Scientist: The target is a sigma factor from Actinomycetes, possibly a single domain of it: MSAPVDEGQLRAVVPTVIGVLGRRGADFAAAEDAVQDALLEALRVWPENPPRDPRSWLTTVAWRKFLDATRAESSRR

The starting minibinder is: NSLSSVVQPLARILISLMARQLRKVLKEANENAKKGKKSKKSEKKIKKILKRISRKIPEIIEIVSKNLQ

In silico complex, binder last:
């Protein structure tokens, strides 16, 4: 039986990732939104392609989602 | 790797985050209304969060439904 990701450990990753995005300049609301978008992407990807490091994966994807959202807002000028 | 064992915790965590975000904003709005500080800013914030949540719900349903089959 493969070791599923412990839900408690996974849930604890969320505030860690928000903190990382904050240190990189994202405000809290934007970081929350980015983490939610990363979790939605994880729902699509992880069942077929589980990452070796869920925390690192979520951080990378959340940062990308934050940058995409920032770029979309800028292009509305 | 069971698809159910991955999808269920991810979905629960995502839903709980969205619910927490909404509860926080509603609590702030209610506290401001009790102080007579009802504002268009609070209403706009609630509408924005609800709009973001409503966009994610159909995708969550689709993914969860696929993993029940």

How does it sit?

Colleague: All structures and binding effects here are computed, not measured. Binder helix 1 lays V6, V7, L10, I13, L14 and L17 along the target's helices, with its L10 nestled among target L10, A42, L43 and W46. From helix 2, R52, K56 and E59 form salt bridges with target D33, D37 and R44, respectively. Each round edits the best design so far, the template.

Scientist: Which way do R12Y and I13K shift affinity?

Colleague: Neither way; affinity is likely unchanged, so the template stays. In helix 1, Y12 rests against target E7 instead of pairing with its charge. K13 keeps target L10 and trades E7 and R11 for V14. A new salt bridge from binder K24 to target E32 may offset the losses.

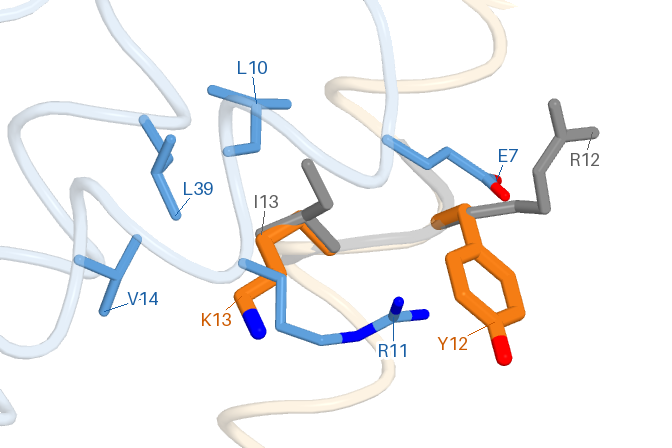
R12Y and I13K, with old side chains gray, new ones orange, and target residues including E7, R11 and V14 blue. In every panel, a dashed line is a polar contact in that particular model; the text follows the consensus of the predictions, so the two can differ.

Scientist: Tell me if L3Q with L17F compromises binding.

Colleague: No, predicted binding is intact but no better, so neither is kept. Q3 touches target P47 as leucine does. The larger F17 reaches beyond target V14 and Q36 to I18, E32 and V35, yet the extra contact brings no evident gain.

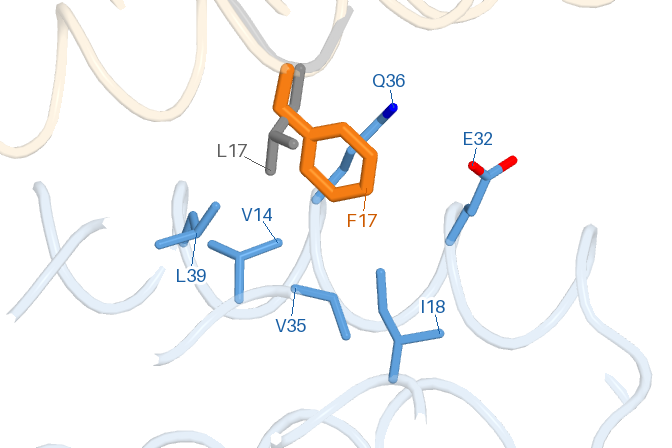
L17F beside target V14, I18, E32, V35 and Q36.

Scientist: I only have budget for improvements. Do L10A and L14I qualify?

Colleague: They don't; predicted binding goes down. Alanine at binder position 10 keeps target L43 but loses L10, A42 and W46, while I14 shifts from target Q36 to L43. An underfilled hydrophobic pocket is a plausible cause, though neither edit is isolated.

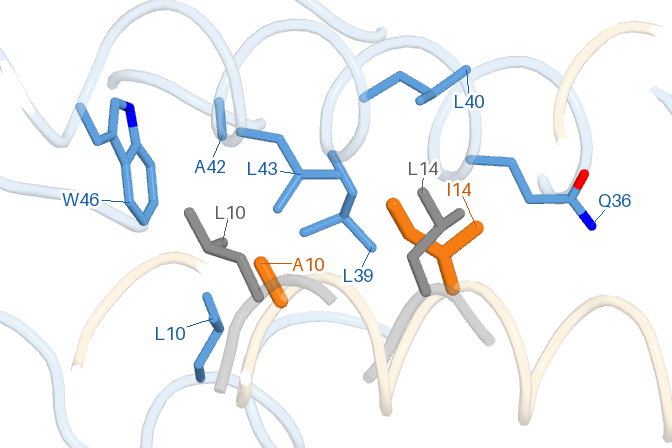
L10A and L14I among target L10, L39, L40, A42, L43 and W46.

Scientist: What is expected of L3A and Q21A relative to the template?

Colleague: Binding likely improves, and this becomes the template. A3 only grazes target P47, and A21 gives up glutamine's hydrogen bonds to target D33 and Q36. Meanwhile, binder K56 gains a salt bridge to D33, and binder R20 no longer sits near the like charge of target R11. Smaller side chains may let helix 1 settle better, but either edit could be responsible.

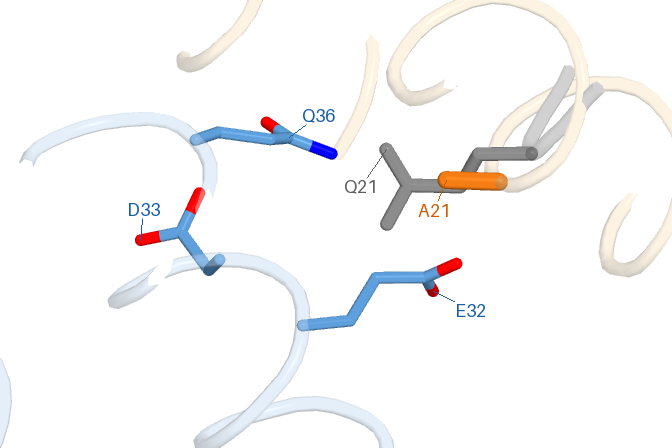
Q21A near target E32, D33 and Q36.

Scientist: Quick question: do M18I and K24R make it bind better?

Colleague: Yes, predicted binding goes up, and both join the template. In helix 1, I18 retains methionine's contact with target Q36. Where lysine just brushes target F28, R24 lies against the ring and pairs with target E32. Binder R52 also gains a bridge to target D37. Arginine's flat, charged tip may suit this aromatic and acidic patch, though the credit belongs to the pair.

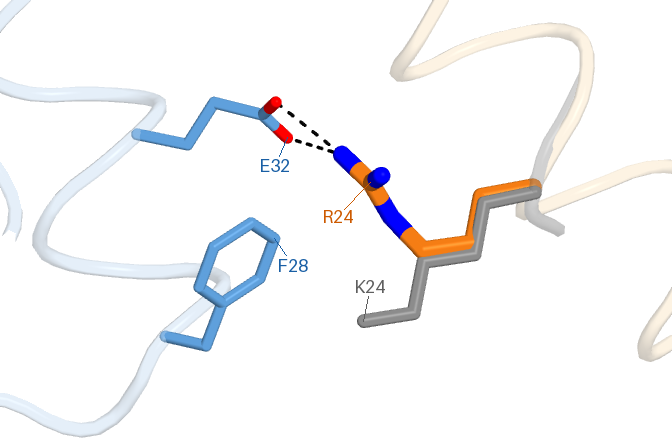
K24R beside target F28 and E32.

Scientist: Predict how S42K and I53Y shift affinity.

Colleague: Downward; affinity likely drops sharply, and the template stays. Both are in helix 2, where position 42 has no lasting target contact either way. Y53 presses on target Q36, which isoleucine hardly reaches, and binder K48 and R52 lose their bridges to target E73 and D37. The bulky ring may displace this charged face.

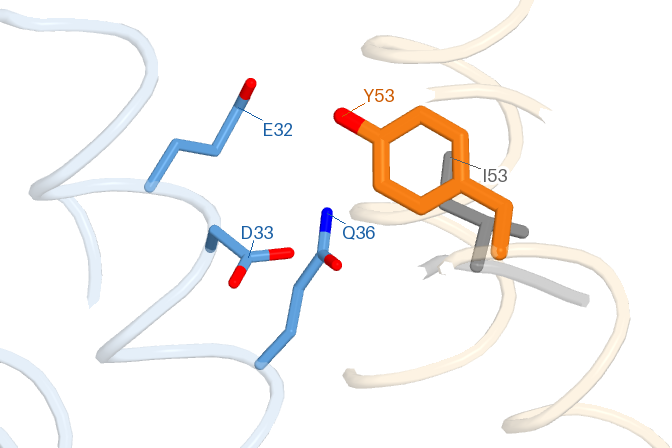
I53Y near target E32, D33 and Q36.

Scientist: Do I13V and K41A compromise binding?

Colleague: No, modelled binding holds level, and the template stands. The shorter V13 keeps target L10 and R11 but lets go of E7 and L39, suggesting those contacts are dispensable. Position 41, in helix 2, stays off the interface.

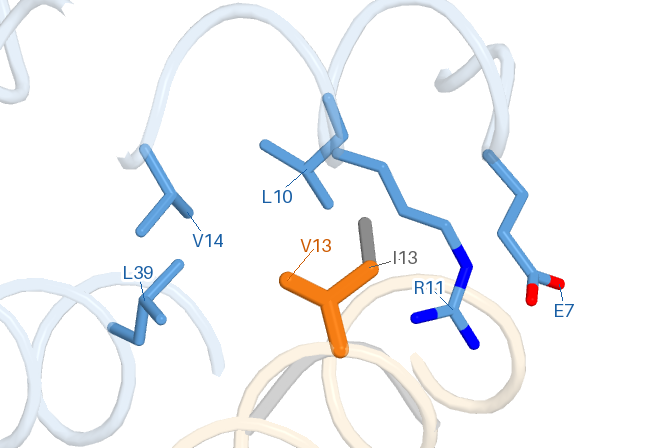
I13V among target E7, L10, R11 and L39.

Scientist: Do P9A and E62Q earn a place in my budget?

Colleague: They don't; predicted binding is flat. A9 meets target E7 just as proline does, and binder position 62 engages nothing steadily before or after. Contact with target P47 simply passes from binder V6 to A3.

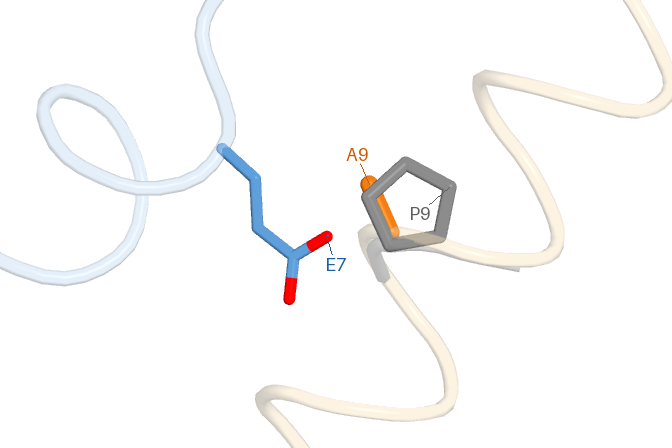
P9A beside target E7.

Scientist: Report the expected outcome of R24L and K56Y.

Colleague: Likely severely impaired relative to the template, so both are dropped. L24 loses target F28 and E32. Y56 still touches target Q36 and L40 and hydrogen-bonds to D37, but cannot make lysine's salt bridges with D33 and D37. Removing positive charges opposite an acidic surface probably explains the fall.

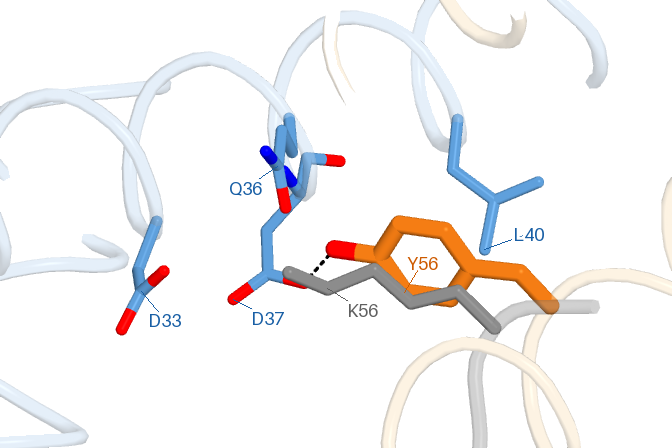
K56Y among target D33, Q36, D37 and L40.

Scientist: Does I13V with E43A make it bind better?

Colleague: No, predicted binding stays about the same, and neither is adopted. Valine again gives up target E7 and L39. Binder position 43 has no stable partner on the target as glutamate or alanine.

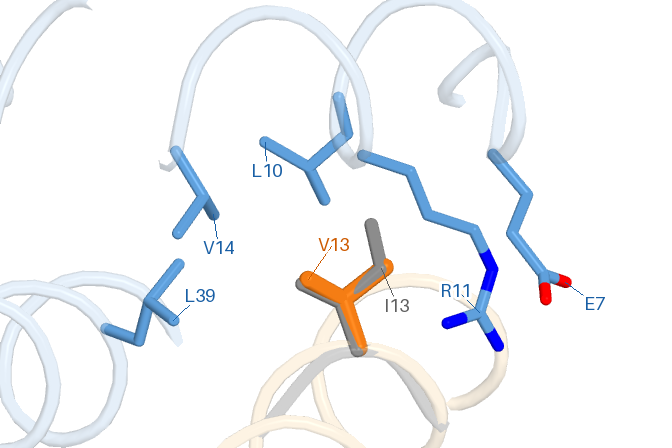
I13V with target E7, L10, R11 and L39.

Scientist: In which direction do V6I and P9A move affinity?

Colleague: Neither; it is likely unchanged, as is the template. Near the start of helix 1, I6 keeps target W46 and exchanges P47 for V5, while A9 stays on target E7. One hydrophobic contact seems to substitute for another.

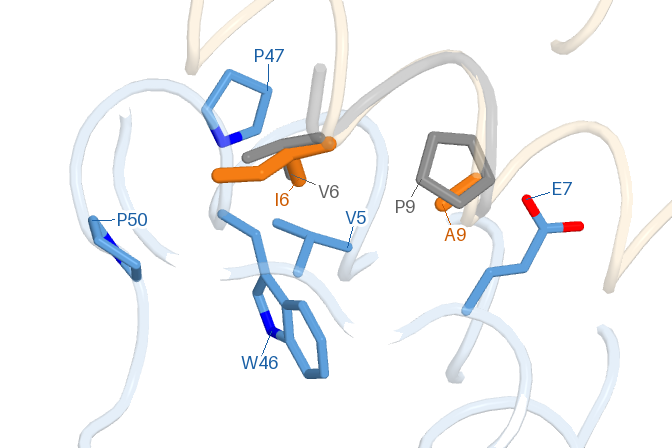
V6I and P9A near target V5, E7, W46 and P47.

Scientist: Tell me whether V6I with I13V harms binding.

Colleague: No, computed binding is preserved, without a gain to carry forward. Here I6 holds both target W46 and P47, as valine does, and V13 draws back to target L10 and R11. Both sites appear to accept modest changes in size.

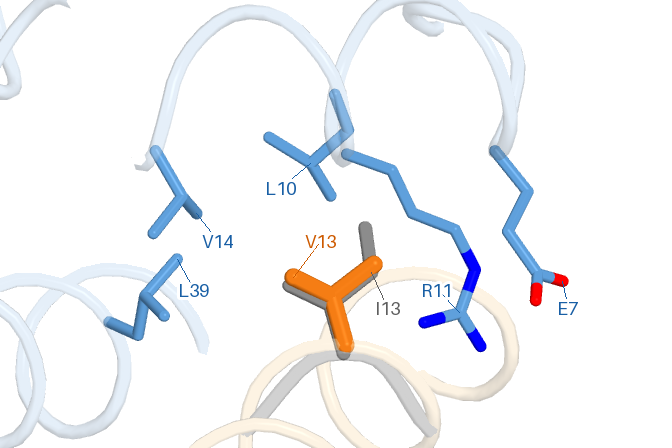
I13V facing target L10, R11, V14 and L39.

Scientist: Would L10M and A21L qualify as an improvement worth funding?

Colleague: They wouldn't; predicted binding falls steeply. M10 touches the same target residues as leucine, L10, A42, L43 and W46, and L21, like alanine, only skims target E32 and Q36. Binder I13 loses target L39, but that is tolerated in other rounds. The contacts don't explain this drop.

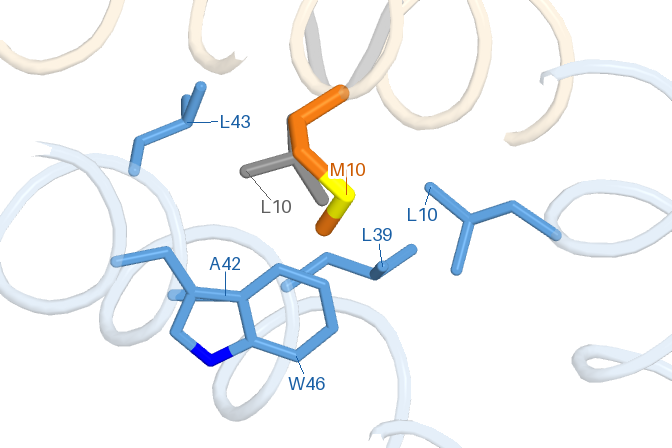
L10M among target L10, A42, L43 and W46.

Scientist: How should P9L and L17E compare with the template?

Colleague: Likely comparable, so it stays. L9 extends from target E7 to V5 and L10. E17 keeps target V14 but loses E32, V35 and Q36, as might be expected of an acid near E32. A gain and a loss could be cancelling along helix 1.

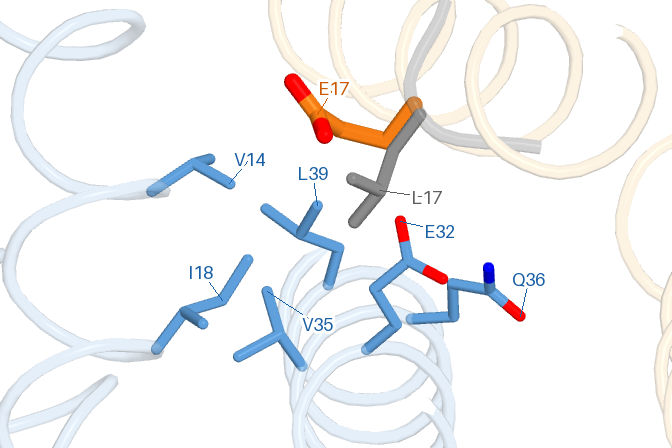
L17E near target V14, E32, V35 and Q36.

Scientist: Quickly, is binding better with I13V and E59A?

Colleague: No, it is predicted to stay about level, and neither is kept. V13 sheds target E7 and L39 as before. In helix 2, A59 still touches target L40 but loses the bridge to R44, so that charge pair seems to contribute little.

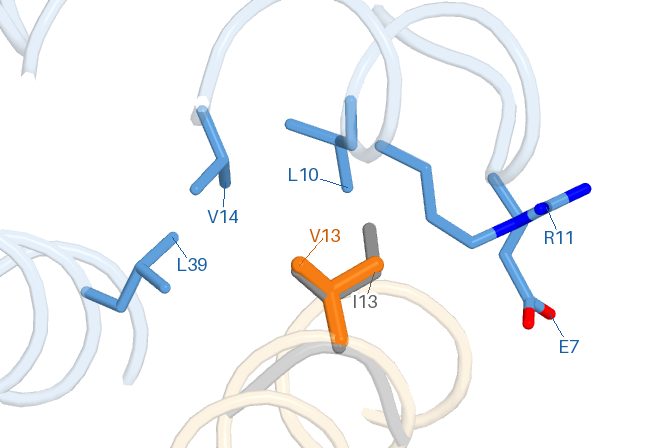
I13V alongside target E7, L10, R11 and L39.

Scientist: Predict the affinity shift for P9A and I13T.

Colleague: Likely none, leaving the template in place. A9 retains target E7, and T13 keeps target L10 and L39 while releasing E7 and R11. Even a small polar residue appears acceptable at binder position 13.

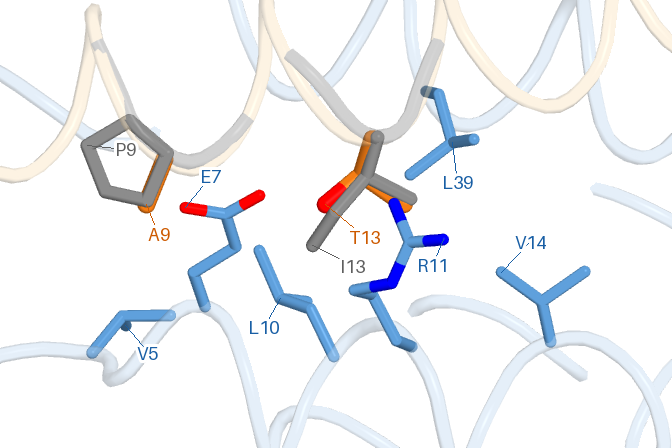
P9A and I13T near target E7, L10, R11 and L39.

Scientist: Is binding compromised by R24K and K48D?

Colleague: No, it is expected to be similar, and the template stands. Here K24 holds target F28 and E32 as arginine does, so either positive residue may serve. In helix 2, D48 replaces a salt bridge to target E73 with a nearby like charge, suggesting that this pairing matters little.

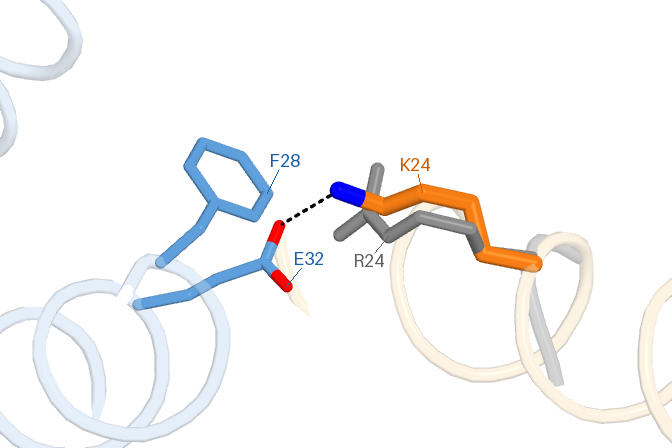
R24K beside target F28 and E32.

Scientist: With money only for better binders, do L10F and I18Y make the cut?

Colleague: They don't; predicted binding is far weaker. F10 meets the same target pocket as leucine, and Y18 stays on target Q36. However, binder V6, I13 and L17 lose target P47, L39 and E32, respectively. The larger rings may lever helix 1 out of position, though neither can be blamed alone.

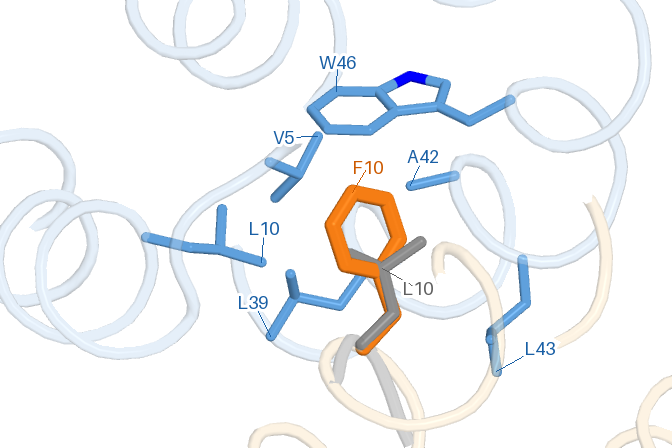
L10F among target L10, A42, L43 and W46.

Scientist: Which design comes out best overall?

Colleague: The one carrying L3A, M18I, Q21A and K24R. It is predicted to bind better than the start, with a confidently modelled interface: NSASSVVQPLARILISLIARALRRVLKEANENAKKGKKSKKSEKKIKKILKRISRKIPEIIEIVSKNLQ

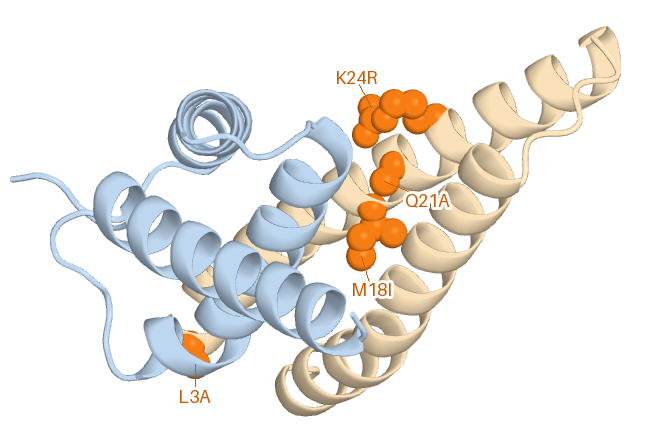
The final complex, with the target pale blue, the binder pale orange and side chains that differ from the start as orange spheres.

Scientist: What does this target want from a binder?

Colleague: The predictions favor a hydrophobic face on helix 1, with leucine at position 10 in the pocket formed by target L10, A42, L43 and W46, and binder L14 beside it. Every design replacing binder L10 fares worse, though each carries a second edit. They also favor positive side chains at binder positions 24, 52 and 56, facing target E32, D33 and D37, although position 52 is never varied. The best design has small alanines at 3 and 21 and isoleucine at 18.

Binder positions 6, 9, 13 and 17 tolerate the substitutions tried, and the salt bridges from 12, 48 and 59 look optional. Judging from paired edits, the things to avoid are reshaping position 10, stripping the charges from 24 and 56 together, and adding bulk at 18, 21 or 53, around target Q36.